The target is a Uma2 family endonuclease from Bacteroidota, possibly a single domain of the protein.

Target sequence: MSVSVKILPNYTYDDYVHWEGQWEVIDGVPYAMSPAAVPKHQRIAVSISSAFNFQLKECKKCTVYQPIDYVTEDNTILQPDMLIVCEEITKKYLDFPPTLVLEILSPATALKDRHTKYDIYESQGIKYYLIIDPEAEQIEIYEVNMKTKKYELKGHGDSFRYKFLLENCQALIDFSEIW

Starting minibinder sequence: RRPYSKRWRRFYALADEFNALNDVDDEVEDELEEAEDDGDDDLAEDLEEIIEELQDLMEIIDKMMKKAVSR

Predicted complex (target, then binder):
Amino acid sequence: MSVSVKILPNYTYDDYVHWEGQWEVIDGVPYAMSPAAVPKHQRIAVSISSAFNFQLKECKKCTVYQPIDYVTEDNTILQPDMLIVCEEITKKYLDFPPTLVLEILSPATALKDRHTKYDIYESQGIKYYLIIDPEAEQIEIYEVNMKTKKYELKGHGDSFRYKFLLENCQALIDFSEIW
Amino acid sequence: RRPYSKRWRRFYALADEFNALNDVDDEVEDELEEAEDDGDDDLAEDLEEIIEELQDLMEIIDKMMKKAVSR
Repeated sequence: MSVSVKILPNYTYDDYVHWEGQWEVIDGVPYAMSPAAVPKHQRIAVSISSAFNFQLKECKKCTVYQPIDYVTEDNTILQPDMLIVCEEITKKYLDFPPTLVLEILSPATALKDRHTKYDIYESQGIKYYLIIDPEAEQIEIYEVNMKTKKYELKGHGDSFRYKFLLENCQALIDFSEIW
Repeated sequence: RRPYSKRWRRFYALADEFNALNDVDDEVEDELEEAEDDGDDDLAEDLEEIIEELQDLMEIIDKMMKKAVSR
């Protein structure tokens, strides 16, 4: 049957490190990042990162990161819009699950953020996955259920407060202030 | 965030095209599954032909991508 085999690229981190530009690789398939995010995306990214960083300023274990390489497998390299990592990173990239990842939707990424990356982050056991929709001004907070290993929607809206438990630290975020 | 050289702009464009075709292929494969479930053999055959053409084009683009990034 001539349609039974699909040929897909299988690029790895060893390939990726030589590339120019901004990229993600998912199961070997490269995805080019947009040359420039729209201003609202960038403003929200700064606002949310600043809010978390302020709340965690006395936290010695957990650090807020803007996009860095998160390598989940040889052929999967992600750059979440924000990460919180509660263990020391000793390599040039993150190769173990962060405690929290956050994606800010764009038209080009919305499907991947809601489906493919959701499944990846869930499978990695990342405690919190936040999806921010700038156009709808909506936030979704997924938290992993340690018994089922599945994400459960724990927060949803545009102007609520949520307390994140990050190791022995906490961050109380008021989402009404990020827009 | 733009690729800095002509080689990487070409790779960027090819990767975008590959991914656009792959998204369409995924959608057509979903339609094929529905046609098979419905027993619509004529539609299923047409969708299989479309999938074959999409995957042939994706293979060509994949080879061009590999060439663009090779030294």

All structures and outcomes here come from computational prediction, and none rests on a binding measurement.

## Round 1: F18K

F18K is predicted to be harmful. In the starting design, Phe18 on the binder's first helix lies against the target's Leu8, Pro9 and Val29. With lysine there, the binder cannot be placed reliably, probably because a flexible, charged side chain is a poor partner for this nonpolar patch.

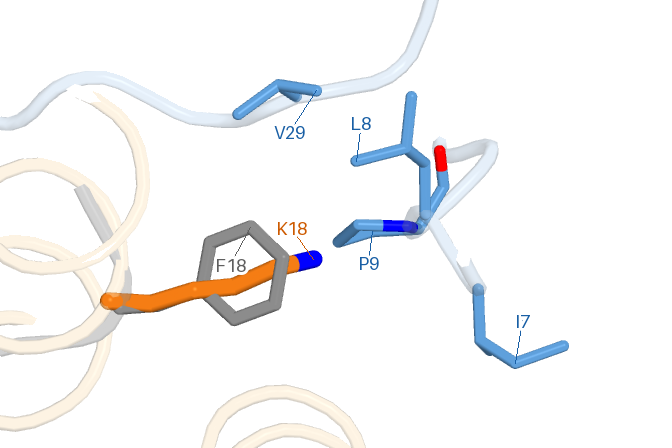
F18K near target Ile7, Leu8, Pro9 and Val29, with the variant overlaid on the earlier pose, the old side chain gray, the new one orange and target residues blue. The close-ups each come from a single predicted structure, whose polar contacts are dashed; the text goes by what most predictions agree on, which may be fewer bonds.

## Round 2: Q55R

With Q55R, the design is predicted to bind far better, and it becomes the incumbent. Gln55, on the second helix, only rests against target Lys6. Arginine keeps that contact and adds a hydrogen bond to the backbone of target Ser4. Binder Glu52 now bonds to that backbone too, while binder Phe11 reaches target Pro30 and binder Asp25 settles against Lys6. Securing the target's N-terminal loop seems to outweigh the cost of placing a positive charge near the lysine.

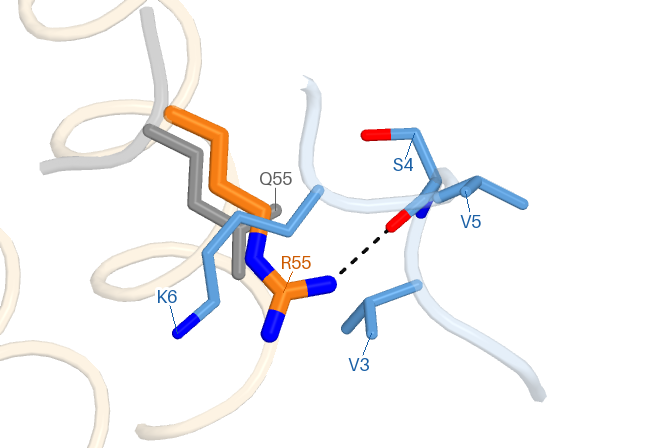
Q55R beside target Val3, Ser4, Val5 and Lys6.

## Round 3: I51A

The I51A variant is predicted to bind worse than the incumbent. Position 51, on the second helix, touches target Val3 as either residue, and binder Arg55 now leans on that valine as well. Alanine presumably buries less of it than the larger, branched isoleucine does.

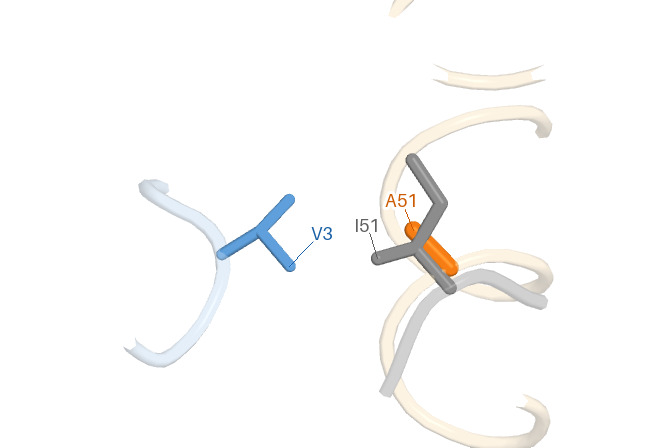
I51A next to target Val3.

## Round 4: R55W

Replacing the new arginine, R55W, is predicted to be harmful. Tryptophan spreads over target Ser4, Val5 and Lys6 but gives up the hydrogen bond to the Ser4 backbone. Binder Asp62 gains contact with target Pro9, yet binder Asp26 loses its salt bridge to Lys6, and the Phe11 and Asp25 contacts gained in round 2 disappear. Bulk alone appears unable to replace arginine's polar interaction.

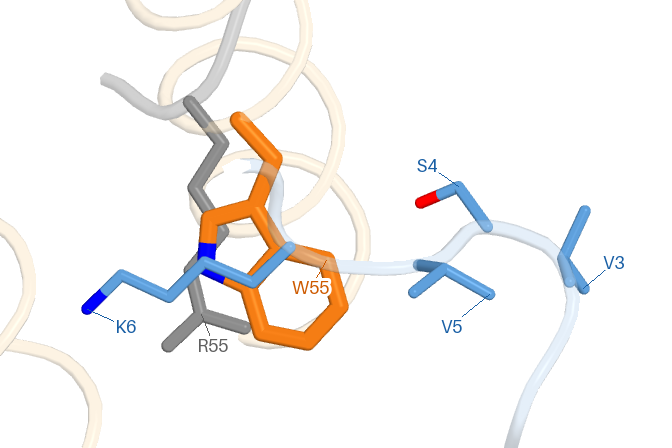
R55W alongside target Val3 through Lys6.

## Round 5: D25Y+E48D

Together, D25Y+E48D are predicted to weaken binding. On the first helix, Tyr25 still touches target Lys6 but cannot form aspartate's salt bridge. On the second, Glu48 lies against target Met1 and Val3, which the shorter Asp48 only grazes. Binder Glu52 also loses its hold on target Val3 and Ser4, although binder Glu59 picks up target Ile7. Either edit could account for the decline.

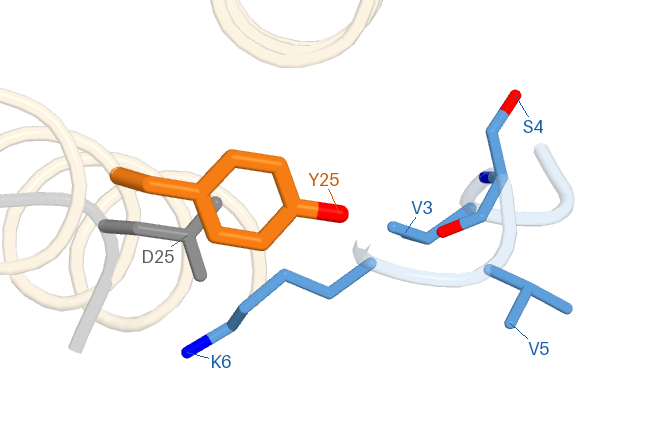
D25Y with target Val3, Ser4, Val5 and Lys6.

## Round 6: Y12M+M65H

The pair Y12M+M65H is predicted to bind worse. Methionine at 12, on the first helix, keeps tyrosine's contacts with target Trp23 and Ala32. Position 65, on the second, changes partners: methionine lies on target Pro30, whereas histidine touches and hydrogen-bonds to target Tyr11. Binder Phe11 loses contact with that tyrosine, while binder Tyr4 gains target Pro35. The new bond may not repay the disturbed packing, but the edits cannot be judged separately.

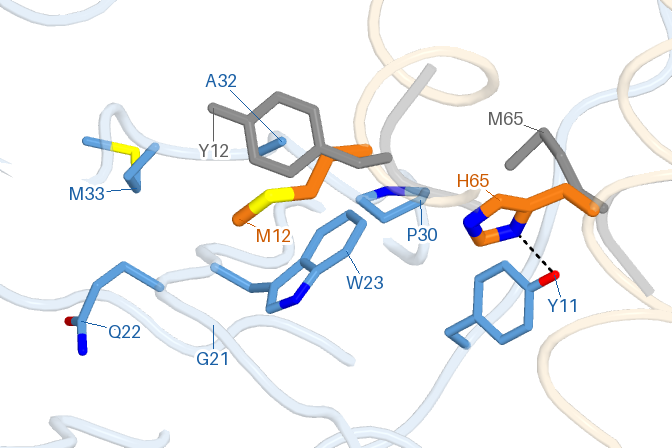
Y12M+M65H among target Tyr11, Trp23, Pro30, Ala32 and Met33.

## Round 7: E59G

E59G is predicted to be harmless but no improvement, so the incumbent stays. Neither glutamate nor glycine at this second-helix position makes lasting contact with the target, which may explain why even a residue that usually destabilizes helices is tolerated.

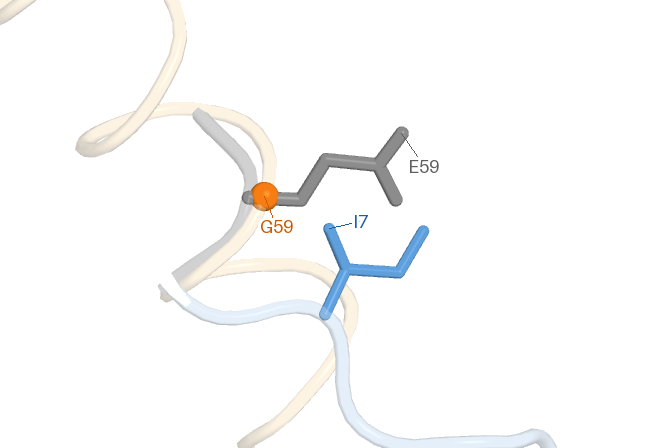
E59G in the vicinity of target Ile7.

## Round 8: R1F+M58E

For R1F+M58E, the prediction is much worse binding, with no dependable placement of the binder. In the incumbent, Arg1 in the opening loop only brushes target Pro35, while Met58 on the second helix rests against target Lys6. Glutamate might pair with lysine, but it could also sacrifice nonpolar cover for the lysine's hydrocarbon stem. That makes M58E the likelier cause, though it is not tested alone.

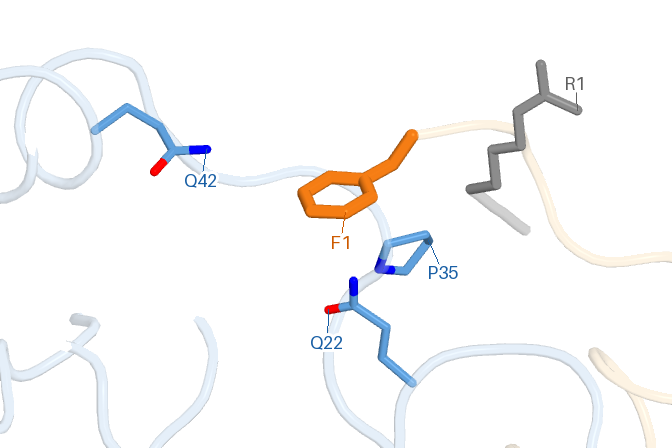
R1F with target Gln22, Pro35 and Gln42.

## Round 9: A15E

A15E is predicted to be very harmful. Ala15, on the first helix, sits against target Trp23, and the glutamate variant yields no trustworthy complex. A space suited to a methyl group probably cannot take a longer side chain, especially one whose charge would be partly buried.

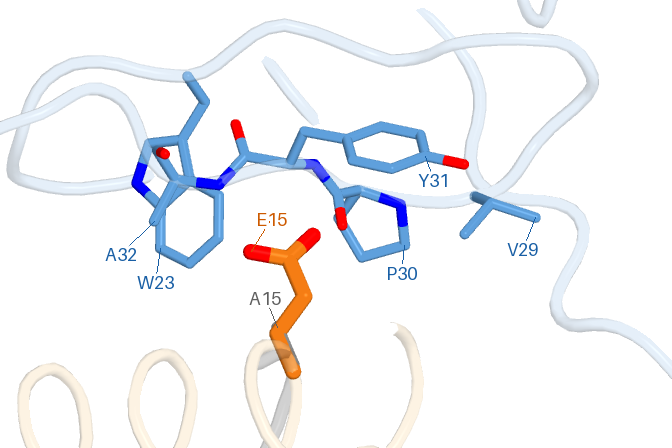
A15E near target Trp23, Pro30, Tyr31 and Ala32, with the variant overlaid on the earlier pose.

## Round 10: Y4H

The Y4H design is predicted to bind better and takes over as the incumbent. At this position near the start of the first helix, tyrosine and histidine both make only glancing contact with target Glu20. The contacts do not explain the gain.

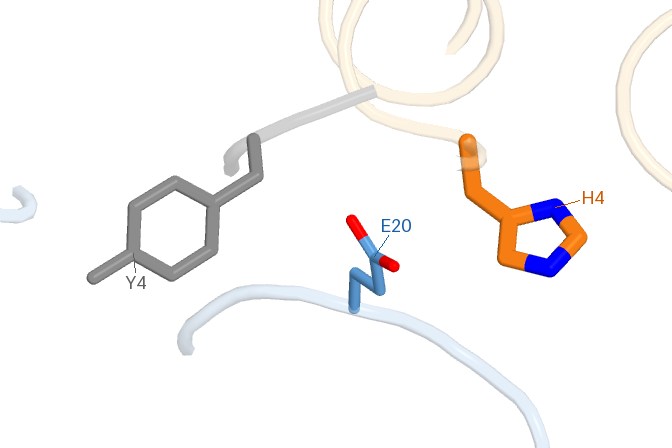
Y4H beside target Glu20, with the old binder overlaid on the new pose.

## Round 11: N22R+E52D

Combining N22R+E52D is predicted to be severely harmful, leaving the binding mode uncertain. In the incumbent, Asn22 on the first helix hydrogen-bonds to target Lys6. Glu52 on the second lies along target Val3 and Ser4, bonding to the serine's side chain and backbone. Arginine could repel Lys6, and aspartate could fall short of Ser4. Either or both may be responsible.

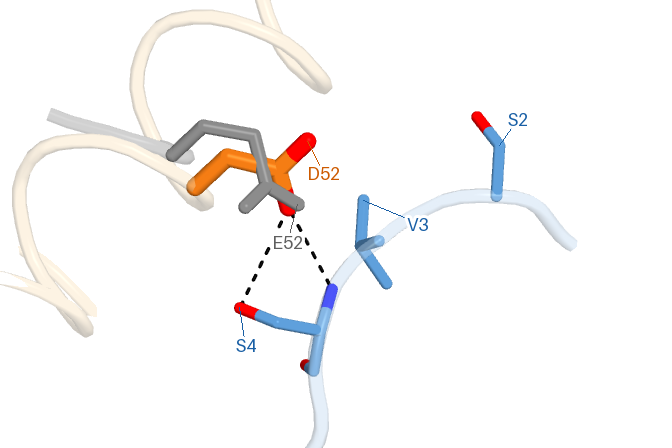
E52D next to target Ser2, Val3 and Ser4.

## Round 12: F11W

With F11W, predicted binding is far worse. Binder Phe11, on the first helix, nestles among the target's Tyr11, Trp19, Trp23 and Pro30. Tryptophan is also aromatic, yet no convincing pose emerges, suggesting that this pocket is too snug for the larger ring system.

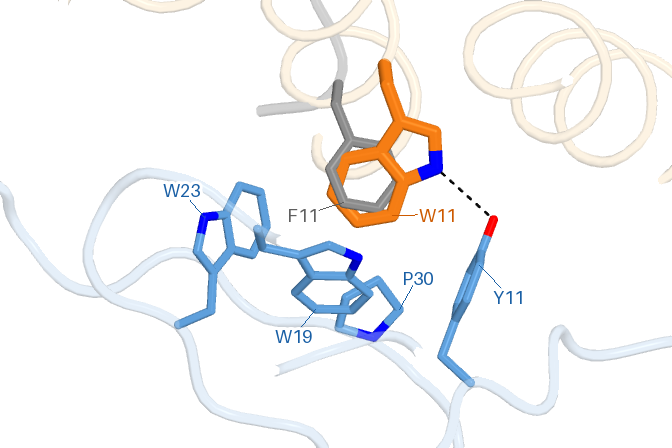
F11W surrounded by target Tyr11, Trp19, Trp23 and Pro30.

## Round 13: F18L+D25E

Although chemically conservative, F18L+D25E is predicted to bind much worse, and the binder has no reliable position. The incumbent's Phe18 covers target Leu8 and Pro9, and its Asp25 touches target Lys6 and forms a salt bridge with it. Leucine lacks the flat ring, and glutamate carries the charge farther out. Shape and reach may therefore matter, but neither edit is isolated.

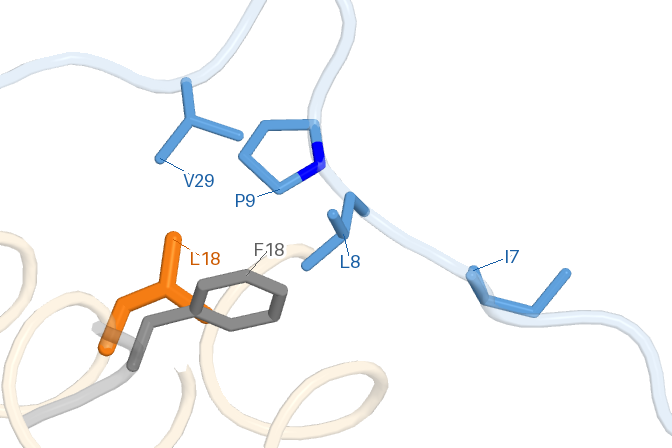
F18L facing target Ile7, Leu8, Pro9 and Val29.

## Round 14: E48L+I51A

E48L+I51A is predicted to be harmful. Leu48 touches target Met1 and Val3, as glutamate does, and Ala51 still meets Val3. Binder Arg55 again gains that valine, while binder Phe11 loses target Pro30. Since I51A alone is unfavorable in round 3, it may explain this result too; leucine at 48 does not rescue it.

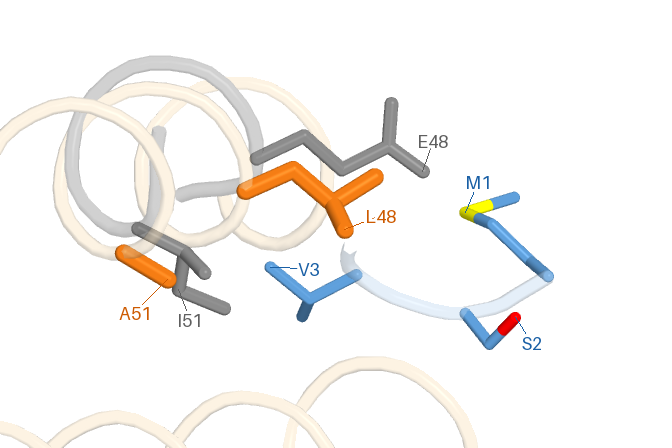
E48L+I51A beside target Met1, Ser2 and Val3.

## Round 15: N19E+E48Q

The N19E+E48Q variant is predicted to bind far worse and cannot be positioned with confidence. In the incumbent, Asn19 on the first helix hydrogen-bonds to the backbone of target Pro30 and rests on target Tyr31, while Glu48 contacts target Met1 and Val3. Proline's backbone offers only a carbonyl acceptor, to which asparagine can donate and charged glutamate cannot. N19E is thus the stronger suspect, though E48Q may contribute.

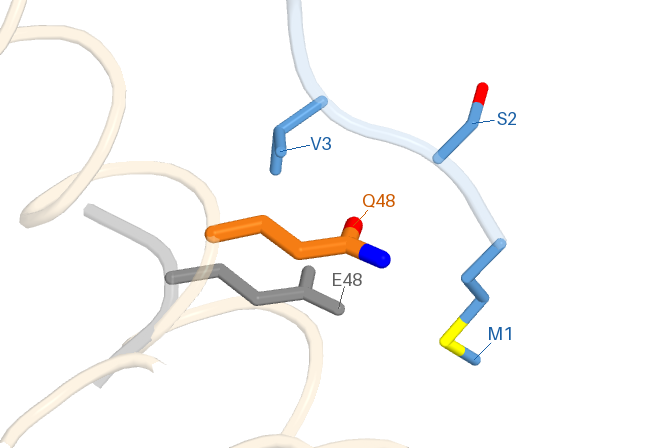
E48Q near target Met1, Ser2 and Val3.

## Round 16: W8M+Y12R

W8M+Y12R is predicted to be helpful, and both edits pass into the incumbent. On the first helix, Met8 keeps tryptophan's contacts with target Trp19 and Glu20 and adds target Trp23. Arg12, like the tyrosine it replaces, lies against target Trp23 and Ala32 and hydrogen-bonds to the backbone of target Met33. Flexible methionine may fit better, and arginine may interact favorably with the tryptophan ring, but the credit cannot be divided.

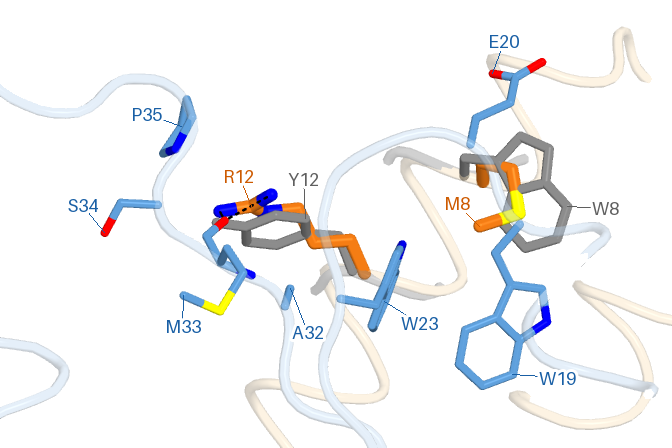
W8M+Y12R with target Trp19, Glu20, Trp23, Ala32 and Met33.

## Round 17: D62V+V69T

The second-helix edits D62V+V69T are predicted to be harmless, with no clear gain, and are not kept. Val62 makes fuller contact with target Pro9 than aspartate does, while either residue at 69 only skims target Tyr11 and Trp19. Binder Phe18 gains target Val29 and binder Glu59 gains target Ile7, but binder Glu48 stops resting on target Met1. Extra contact at the margins seems to count for little here.

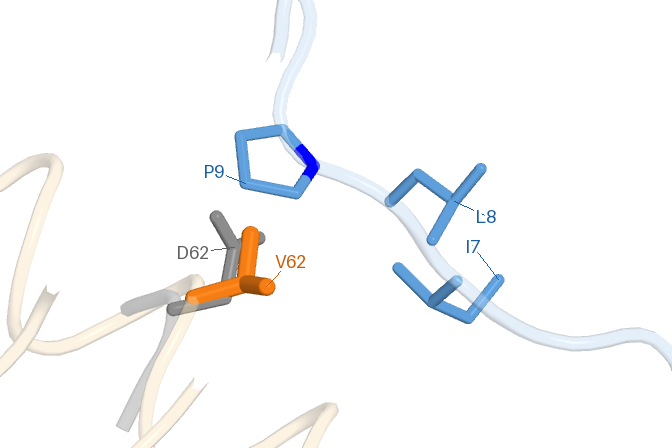
D62V beside target Ile7, Leu8 and Pro9.

## Round 18: R12F

The prediction for R12F is worse binding. Phenylalanine retains the contacts with target Trp23 and Ala32 but loses the hydrogen bond to the Met33 backbone. Arginine and tyrosine can both supply that bond, while phenylalanine and the methionine of round 6 cannot, so this position probably benefits from a donor at its tip.

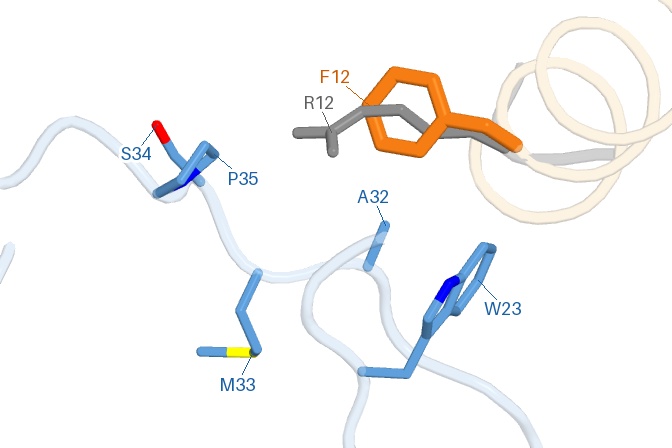
R12F near target Trp23, Ala32, Met33, Ser34 and Pro35.

## The resulting design

The best design is the incumbent from round 16, carrying Y4H+W8M+Y12R+Q55R. It is predicted to bind far better than the starting design, with a confidently modelled interface.

Final sequence: RRPHSKRMRRFRALADEFNALNDVDDEVEDELEEAEDDGDDDLAEDLEEIIEELRDLMEIIDKMMKKAVSR

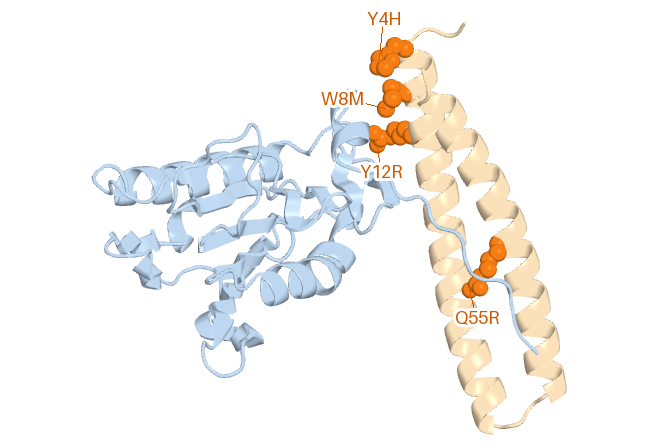
The whole final complex, with the target pale blue, the binder pale orange and side chains that differ from the start as orange spheres.

## What the target wants

Against the target's nonpolar surface, the predictions favor closely fitted side chains on the first helix: Phe11 in the aromatic pocket, small Ala15 against target Trp23, and Phe18 over target Leu8 and Pro9. They disfavor tryptophan at 11, glutamate at 15 and lysine at 18. Nearby, they favor Arg12 and Asn19 as donors to the target backbone at Met33 and Pro30. Met8 and Met65 add nonpolar contact, though the evidence for these two and Asn19 comes from paired edits. His4 is preferred to tyrosine for reasons that remain unclear.

Along the target's N-terminal loop, the clearest predicted preferences are Arg55, bonding to the Ser4 backbone, and Ile51, covering Val3. Paired edits also support keeping the long glutamates at 48 and 52, and surrounding target Lys6 with the binder's Asn22, Asp25 and Met58, joined by the salt bridge from Asp26. Binder positions 59, 62 and 69 look more tolerant. Overall, the predictions favor preserving backbone hydrogen bonds and salt bridges, and avoiding bulk that comes at their expense or size changes in the snug nonpolar sites.